Target: ribosomal silencing factor RsfS, from unclassified Actinomycetota, possibly one domain of the protein: MPDPSASEHLARDIVALAAGKKAEGIVVLSMDEAVSYTDFFVVVSGANPRQTRSIADEIQRRLRPRHRPARVEGEREGEWILIDYVDVVVHIFTTAARDFYRLETLWGDVPRVDVSAGA

Binder: a nanobody, shown as its starting sequence and numbered straight along the chain: QVQLVESGGGLVQAGGSLRLSCAASRRTYGIIDMAWFRQAPGKEREFVAKISIYRGTTTYGDSVKGRFTISRDNAEYLVYLQMDSLKPEDTAVYYCAAERLQPGSPDKPVKIYWGQGTQVTVSS

In silico complex, binder last:
Amino acid sequence: MPDPSASEHLARDIVALAAGKKAEGIVVLSMDEAVSYTDFFVVVSGANPRQTRSIADEIQRRLRPRHRPARVEGEREGEWILIDYVDVVVHIFTTAARDFYRLETLWGDVPRVDVSAGA
Amino acid sequence: QVQLVESGGGLVQAGGSLRLSCAASRRTYGIIDMAWFRQAPGKEREFVAKISIYRGTTTYGDSVKGRFTISRDNAEYLVYLQMDSLKPEDTAVYYCAAERLQPGSPDKPVKIYWGQGTQVTVSS
Repeated sequence: MPDPSASEHLARDIVALAAGKKAEGIVVLSMDEAVSYTDFFVVVSGANPRQTRSIADEIQRRLRPRHRPARVEGEREGEWILIDYVDVVVHIFTTAARDFYRLETLWGDVPRVDVSAGA
Repeated sequence: QVQLVESGGGLVQAGGSLRLSCAASRRTYGIIDMAWFRQAPGKEREFVAKISIYRGTTTYGDSVKGRFTISRDNAEYLVYLQMDSLKPEDTAVYYCAAERLQPGSPDKPVKIYWGQGTQVTVSS
């Protein structure tokens, strides 16, 4: 059985941080066969832009010693925040924006990572 | 910012072929399709071809259907335009474009990015 990669460990760390900030609808998508630029998407929801920004801030604060994002987009509006950690891309939506954008349907039937087991 | 890099333009005799390519030079999240447009001197920009990045569905302008083929490589950032049976009226600057869903506000869910263009000249 394959061991989790460094990028999978990072994705799981992000999931734990988001869950600690009460994020909902947490999904990890394995992207390495769908695209060549990243290994995972972590997709989470918050109730409103205040919560989505709180989730994004916590993730960035806790990861900063070891990881710096290459890009962060959307934090001002807070409806869809993207944090690009290169091998892992974090998408933080309000529940309403997640229904509106439906980005998961654009990415097709990519494998999901079971994140119920901690690292 | 997304940047698009075109290549493959040049001079070719009528009846000949060229293959254009377009690559996103930055990491691109939320791109839903990529397309080719062209503009001849004194004319409006004309739609040539479009491909859906994840589903691969293609659409062509009437003037090029049957002669041009849009395709993607295994990496969905790379898009090609194979141009066969070229005519002098195909002479134009060819532009790559990408439609991207933008993080932030749902009021502005899509942004279109454009390349610099590459010249195609078809001599008689």

The structures and the changes in binding described here are all computed by a prediction model; none has been measured in a laboratory.

## Candidate 1: Tyr54Val and Leu101Phe

Q: What does the pair Tyr54Val and Leu101Phe do to binding, compared with the reference, here the starting design?

A: It is predicted to weaken binding, so the reference stays as it is. In the reference, Tyr54 in CDR2 lies against the target's Val35, Leu106 and Trp107, while Leu101 in CDR3 rests on the target's Trp80 and Leu103. The model gives no reliable placement for the variant, so its new contacts cannot be read. Valine is smaller than tyrosine and has no ring, which may cost contact at position 54, but the two substitutions are not separated.

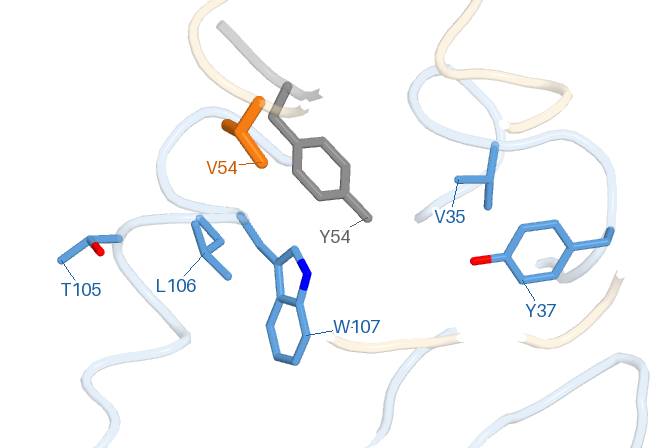
Close-up of Tyr54Val, with the old side chain gray, the new one orange and the target's Val35, Tyr37, Thr105, Leu106 and Trp107 blue. Here and below, any dashes link polar atoms that lie close in one sampled model; some don't hold up in repeat predictions, and the text doesn't count them.

## Candidate 2: Gly30Leu

Q: Is it correct to say that the Gly30Leu variant outperforms the reference in binding the target?

A: Correct; it is predicted to outperform the reference, and Leu30 is carried forward. Gly30, in CDR1, has no lasting contact with the target. Leu30 settles against the target's Trp80 and Leu82, a greasy surface that probably favors a greasy side chain. Elsewhere, Gly104 adds a backbone-to-backbone hydrogen bond with the target's Glu79, while Arg27 gives up some of its contacts with Tyr37, Arg71 and Val86.

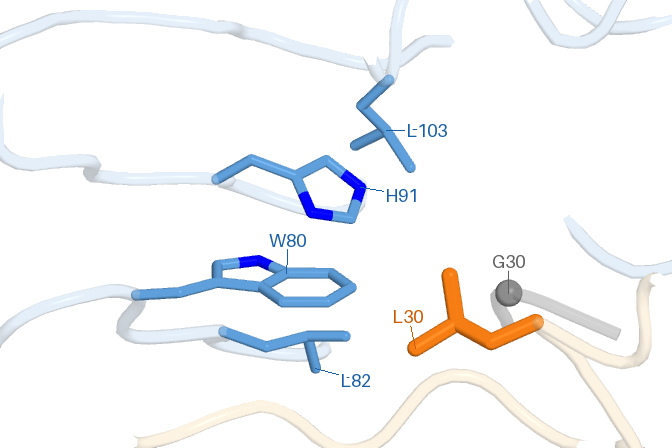
Close-up of Gly30Leu with the target's Trp80, Leu82, His91 and Leu103.

## Candidate 3: Tyr54Phe

Q: Claim: the Tyr54Phe variant and the reference bind the target about equally. True or false?

A: False; the variant is predicted to bind worse, and the reference is kept. In CDR2, Tyr54 touches the target's Leu106 and Trp107 and also hydrogen-bonds to Trp107. Phe54 has no hydroxyl and loses that bond, yet it stays on Trp107 and reaches Met31, Ala34 and Val35. Since the packing is at least as broad, the contacts at this position do not fully explain the decline. Backbone hydrogen bonds from Gly104 to Glu79 and from Ser105 to Tyr101 also disappear.

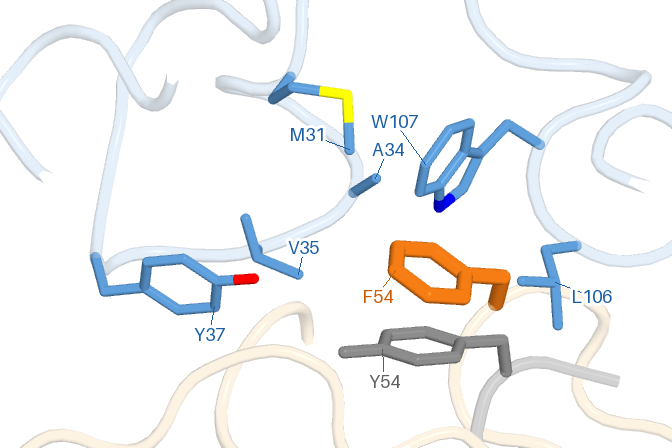
Close-up of Tyr54Phe with the target's Met31, Ala34, Val35, Tyr37, Leu106 and Trp107.

## Candidate 4: Arg55Asn and Leu101Val

Q: Should I expect Arg55Asn together with Leu101Val to boost binding?

A: No, expect a large predicted decline; the reference stands. The side chain of Arg55, in CDR2, hydrogen-bonds to the backbone of the target's Thr105, and Leu101, in CDR3, covers the target's Trp80. The variant's placement is too uncertain to show what replaces these contacts. Both new side chains are shorter, so each may fall short of its partner, but the pair cannot show which loss matters more.

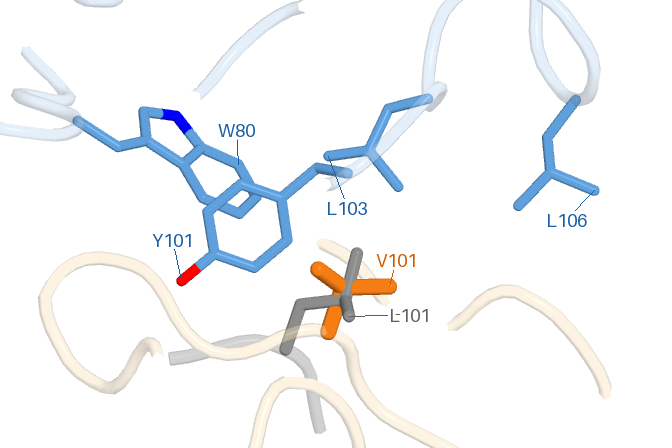
Close-up of Leu101Val with the target's Trp80, Tyr101, Leu103 and Leu106.

## Candidate 5: Tyr54Lys and Gln102Glu

Q: Which direction does the affinity for the target move with Tyr54Lys and Gln102Glu?

A: Downward, by prediction, so neither substitution is kept. Lys54 still lies along the target's Trp107 but loses Leu106 and the hydrogen bond to Trp107. In CDR3, Gln102 only grazes the target's Trp80 and Tyr101, whereas Glu102 comes close to the target's Glu73. Two negative charges side by side are probably unfavorable. Arg27 also shifts, losing its hydrogen bond to the backbone of Tyr37. The decline belongs to the pair, not to either change alone.

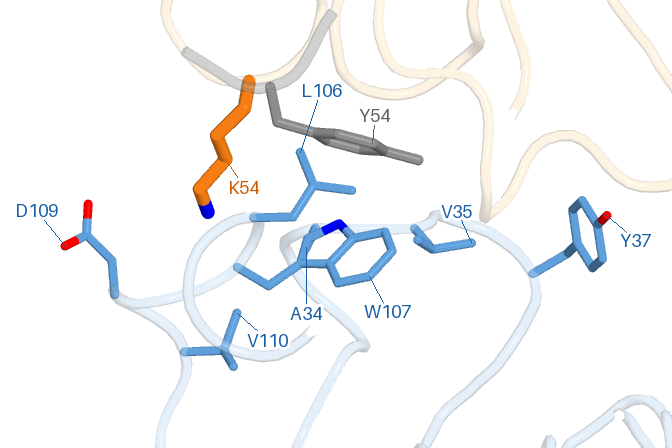
Close-up of Tyr54Lys with the target's Ala34, Val35, Tyr37, Leu106, Trp107, Asp109 and Val110.

## Candidate 6: Tyr29Phe and Leu101Gly

Q: Identify the impact of Tyr29Phe and Leu101Gly on the binding strength of this binder.

A: Binding strength is predicted to decrease, and the reference is unchanged. Tyr29, in CDR1, rests on the target's Tyr37, Arg71, Leu82 and Asp84 and hydrogen-bonds to Asp84; Phe29 keeps only Tyr37 and Arg71. Gly101 just brushes Trp80, where Leu101 made firm contact. Arg27 loses its salt bridge with Asp84, while Arg55 gains one with Asp109. Glycine has no side chain to cover Trp80, a likely cost, though the pair leaves the blame unassigned.

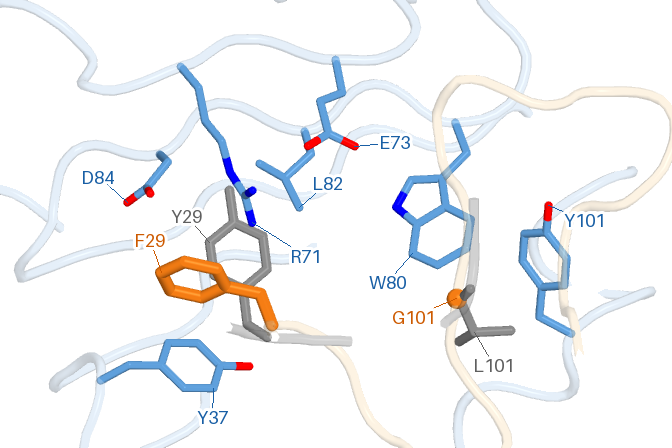
Close-up of Tyr29Phe and Leu101Gly with the target's Tyr37, Arg71, Glu73, Trp80, Leu82, Asp84 and Tyr101.

## Candidate 7: Ile112Leu

Q: What does Ile112Leu do to binding?

A: Nothing notable; binding is predicted to hold steady, and the reference keeps Ile112. This residue is in CDR3 but has no lasting contact with the target, before or after the change. Isoleucine and leucine are also similar in size and greasiness, so a neutral result is unsurprising.

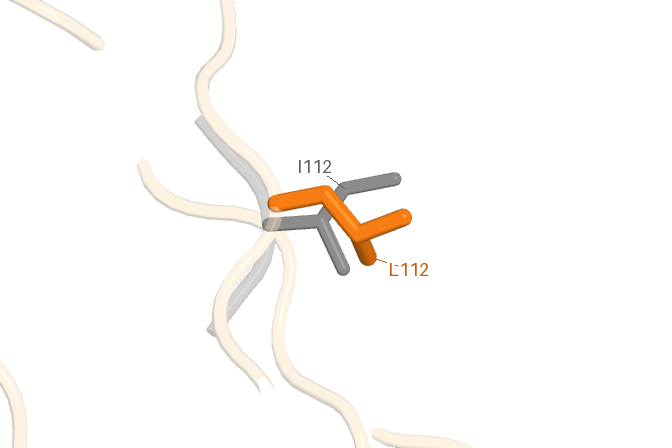
Close-up of Ile112Leu, with no target residue near enough to be drawn.

## Candidate 8: Thr28Ile

Q: Is it correct to say that the Thr28Ile variant outperforms the reference in binding the target?

A: Incorrect; its predicted performance is on par, and Thr28 stays. In CDR1, Thr28 makes only a glancing contact with the target's Tyr37, and Ile28 makes none that lasts. Small changes appear elsewhere: Leu30 gains Trp107, while Arg27 leaves Val86 and Pro109 leaves Phe100. With so little at stake at position 28, the even result seems reasonable.

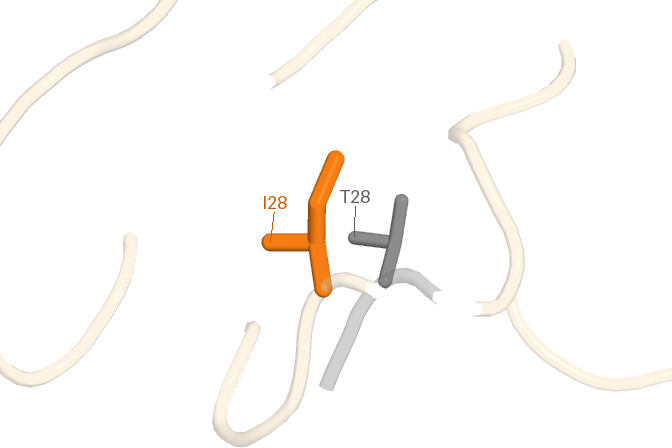
Close-up of Thr28Ile, with no target residue near enough to be drawn.

## Candidate 9: Leu30Gln and Gly104Lys

Q: Claim: the variant with Leu30Gln and Gly104Lys and the reference bind the target about equally. True or false?

A: False; the variant is predicted to bind far worse, and the reference remains. In CDR1, Gln30 keeps Trp80 but loses Leu82. In CDR3, Gly104 forms backbone-to-backbone hydrogen bonds with the target's Glu79 and Trp80; Lys104 has neither, nor any other stable contact. The whole binder also shifts on the target. Lysine may be too bulky for a spot that holds glycine, but the effects of the two substitutions remain mixed.

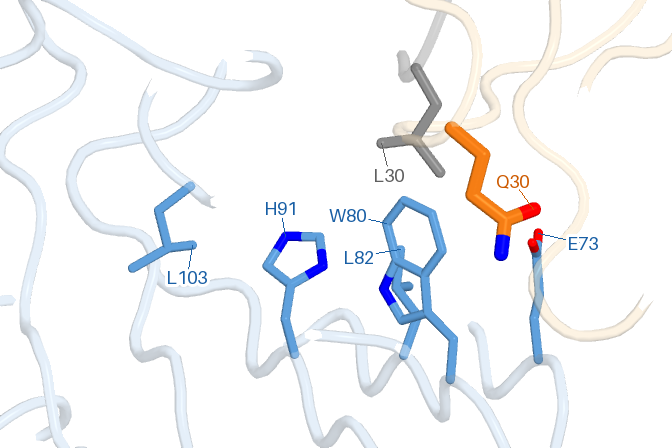
Close-up of Leu30Gln with the target's Glu73, Trp80, Leu82, His91 and Leu103.

## Candidate 10: Leu30Val and Tyr54Gln

Q: Should I expect Leu30Val with Tyr54Gln to boost binding?

A: No, expect a predicted decline; the reference keeps Leu30 and Tyr54. Val30 gives up the target's Leu82 but stays on Trp80 and meets Leu103 and Trp107. Gln54 retains Tyr54's contacts with Leu106 and Trp107, including the hydrogen bond to Trp107. Gly104 loses its bond with Glu79. The contacts at the two changed positions do not clearly account for the result, and neither change is tested alone here.

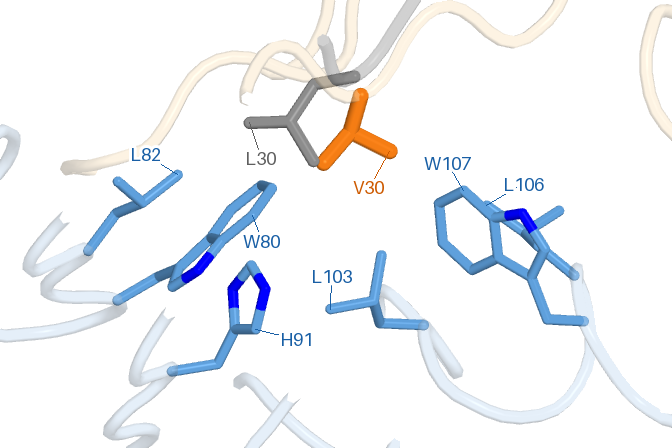
Close-up of Leu30Val with the target's Trp80, Leu82, His91, Leu103, Leu106 and Trp107.

## Candidate 11: Tyr54His

Q: Which direction does the affinity for the target move with Tyr54His?

A: Nowhere; it is predicted to stay put, and the reference keeps Tyr54. His54 still lies against the target's Trp107 but loses Leu106 and the hydrogen bond to Trp107, so that bond does not look essential. Histidine is both aromatic and polar, which may be why it is tolerated here; phenylalanine, aromatic but not polar, fares worse at the same position.

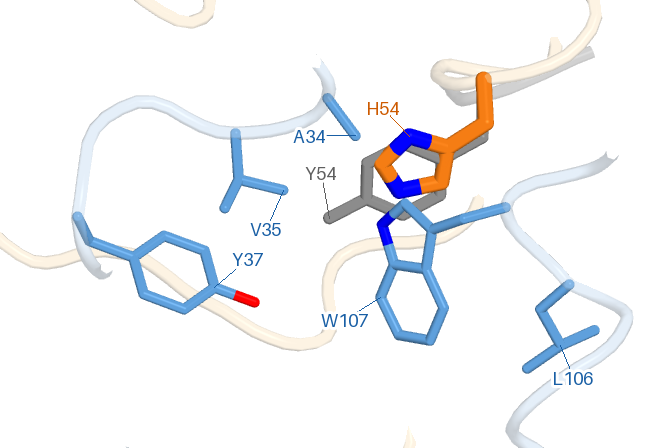
Close-up of Tyr54His with the target's Ala34, Val35, Tyr37, Leu106 and Trp107.

## Candidate 12: Arg27Gly and Leu101Met

Q: Identify the impact of Arg27Gly and Leu101Met on the binding strength of this binder.

A: Binding strength is predicted to decrease, so the reference holds. Arg27, in CDR1, forms a salt bridge with the target's Asp84, hydrogen-bonds to the backbone of Tyr37 and leans on Val86. Gly27 merely skims Arg71. Met101 keeps Trp80 and adds Leu103, but Gly104 loses both of its backbone bonds to the target. Glycine has no charge to pair with Asp84, a probable cost, though the substitutions are tested only together.

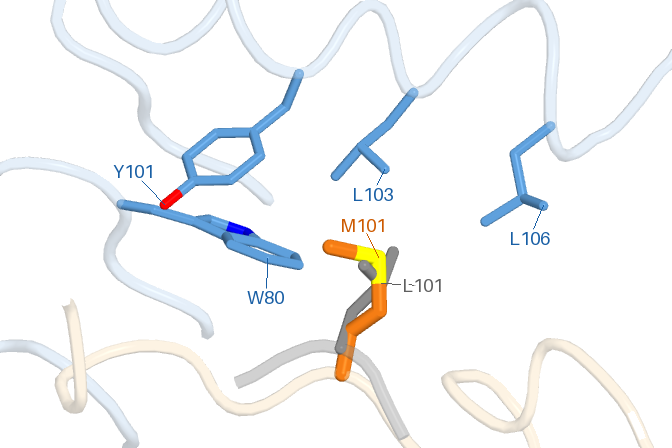
Close-up of Leu101Met with the target's Trp80, Tyr101, Leu103 and Leu106.

## Candidate 13: Pro106Ile and Asp107Ser

Q: What does the CDR3 pair Pro106Ile and Asp107Ser do to binding?

A: It is predicted to strengthen binding, and both substitutions join the reference. Pro106 touches the target's Glu79 and Phe100. Ile106 lies against Ala97, Phe100 and Tyr101, and its backbone hydrogen-bonds to Glu79. Ser105 trades a backbone bond to Tyr101 for a side-chain bond to Glu79. Position 107 has no lasting contact either way. A greasy isoleucine probably suits this helical patch, although the pair does not prove that it earns all the gain.

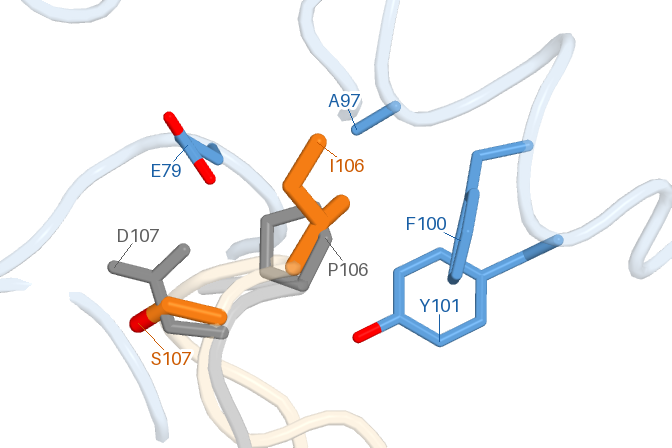
Close-up of Pro106Ile and Asp107Ser with the target's Glu79, Ala97, Phe100 and Tyr101.

## Candidate 14: Gly104Asp and Ser105Val

Q: Is it correct to say that the variant with Gly104Asp and Ser105Val outperforms the reference in binding the target?

A: Incorrect; it is predicted to underperform by a wide margin, and the reference stays. Asp104 loses glycine's backbone bonds with Glu79 and Trp80. It hydrogen-bonds to the backbone of the target's Gly74 but sits beside Glu73, where like charges probably repel. Val105 only skims Glu77 and lacks Ser105's hydrogen bond to Glu79. Both CDR3 positions lose contacts, so the damage cannot be divided between them.

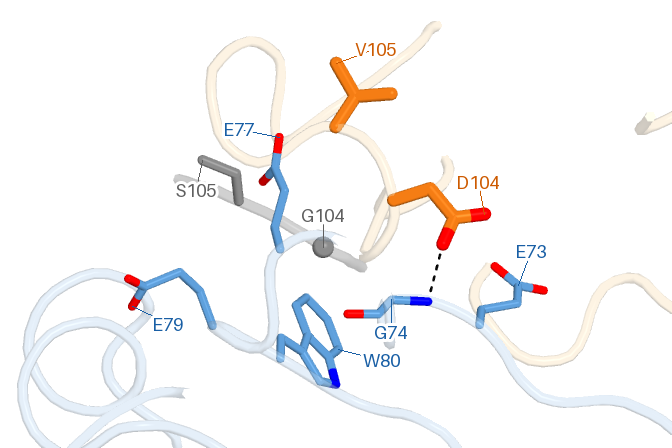
Close-up of Gly104Asp and Ser105Val with the target's Glu73, Gly74, Glu77, Glu79 and Trp80.

## Candidate 15: Tyr29Gln and Ser105Asn

Q: Claim: the variant with Tyr29Gln and Ser105Asn and the reference bind the target about equally. True or false?

A: False; the variant is predicted to bind worse, and the reference is retained. Gln29 keeps Tyr37 and the hydrogen bond to Asp84, and adds one to the backbone of Val86, but no longer covers Leu82. Asn105 loses Ser105's contacts with Glu77 and Glu79. Leu30 also comes away from Trp80. Glutamine has no aromatic ring, which may weaken the packing in CDR1, but the change at 105 could matter as well.

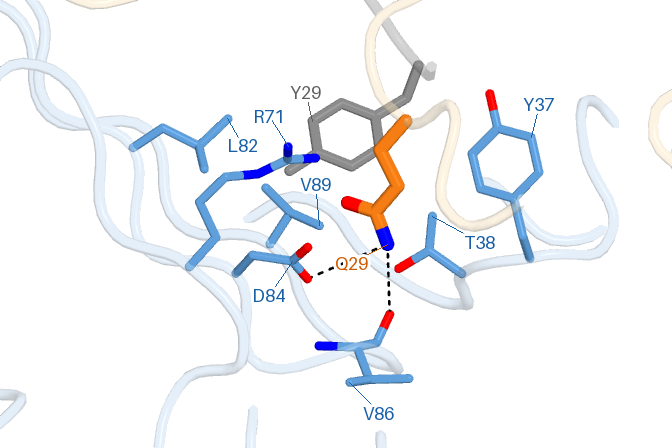
Close-up of Tyr29Gln with the target's Tyr37, Thr38, Arg71, Leu82, Asp84, Val86 and Val89.

## Candidate 16: Ile112Leu on the updated reference

Q: Should I expect Ile112Leu to boost binding now that the reference carries Leu30, Ile106 and Ser107?

A: No, expect no change in the prediction; Ile112 stays. Position 112 still has no lasting contact with the target, with either side chain. Leu30 loses its touch on Leu82, but this has no notable effect on the outcome. The similar size and greasiness of the two residues again fit a neutral result.

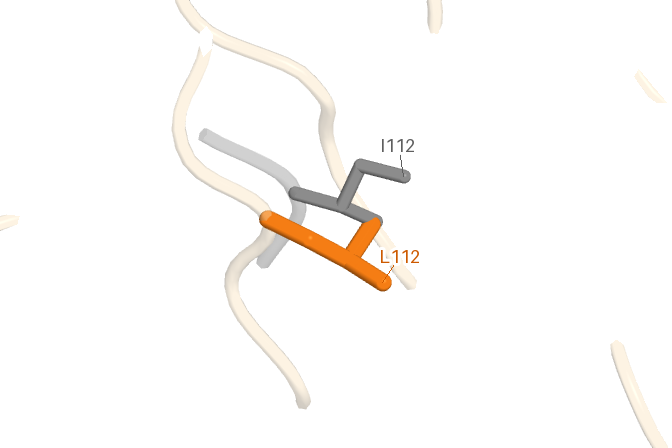
Close-up of Ile112Leu on the updated reference, with no target residue near enough to be drawn.

## Candidate 17: Tyr29Phe and Val110Thr

Q: Which direction does the affinity for the target move with Tyr29Phe and Val110Thr?

A: Upward, by prediction, and both substitutions are carried forward. Phe29 gives up the hydrogen bond to Asp84 and a backbone bond to Tyr37, but keeps its packing on Tyr37, Leu82 and Asp84 and adds Arg71. Position 110, in CDR3, has no lasting contact before or after. Arg27 gains hydrogen bonds to Arg71 and Val86. The retained aromatic ring may be what counts at position 29, but the pair does not isolate its effect.

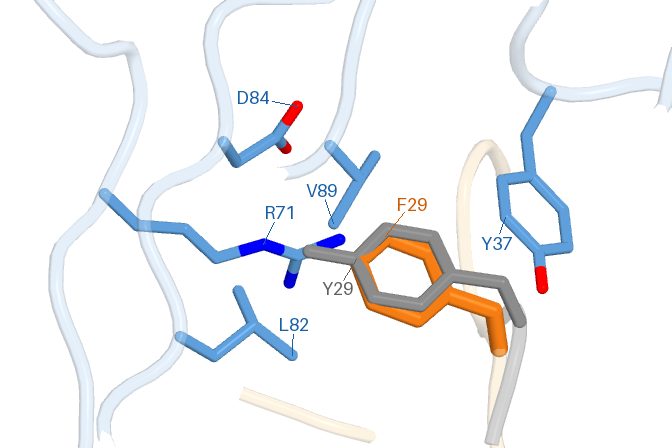
Close-up of Tyr29Phe with the target's Tyr37, Arg71, Leu82, Asp84 and Val89.

## The overall best

The last reference is the overall best, predicted to bind far better than the starting design. It carries Tyr29Phe, Gly30Leu, Pro106Ile, Asp107Ser and Val110Thr: QVQLVESGGGLVQAGGSLRLSCAASRRTFLIIDMAWFRQAPGKEREFVAKISIYRGTTTYGDSVKGRFTISRDNAEYLVYLQMDSLKPEDTAVYYCAAERLQPGSISKPTKIYWGQGTQVTVSS

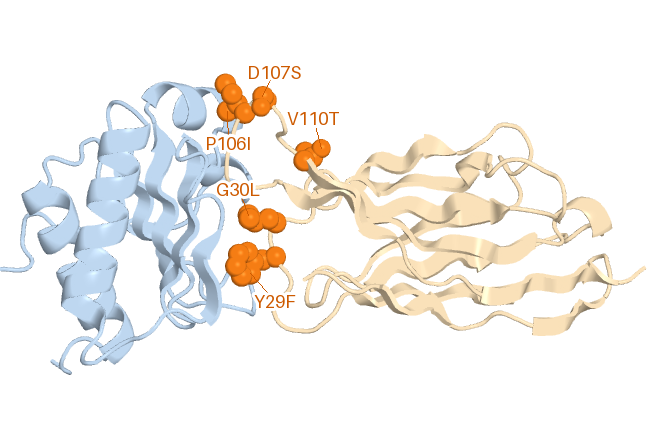
The whole final complex, with the target pale blue, the binder pale orange and the side chains that differ from the start as orange spheres.

## What this target wants from a binder

The predictions favor a greasy and aromatic core with a few well-placed polar contacts around it. In CDR1, leucine at 30 is the clearest lesson, because it improves the prediction on its own; valine and glutamine appear there only in weaker pairs. Position 29 seems to want an aromatic ring over Tyr37 and Leu82. Phenylalanine appears in one weaker pair and one stronger pair, so its own effect is unsettled. Arginine at 27 meets Asp84, and its removal is seen only in a weaker pair.

In CDR2, tyrosine at 54 suits Trp107. Histidine is tolerated, phenylalanine alone weakens the prediction, and valine, lysine and glutamine occur only in weaker pairs. Arginine at 55 looks worth keeping, on thinner evidence.

In CDR3, leucine at 101 covers Trp80, and every pair that replaces it does worse. Glycine at 104 supports backbone bonding to Glu79 and Trp80, and both pairs that replace it fall far behind. Serine at 105 looks useful beside Glu77 and Glu79, and isoleucine at 106 suits Ala97, Phe100 and Tyr101. Arg100, which pairs with Glu73, and Pro103, which lies on Trp80 and Leu82, are sensible to keep, though neither is tested.

What the predictions advise against is added negative charge near Glu73, side chains at 104, and the loss of greasy cover over Trp80. Positions 28 and 112 tolerate the changes tried and offer little to gain from them.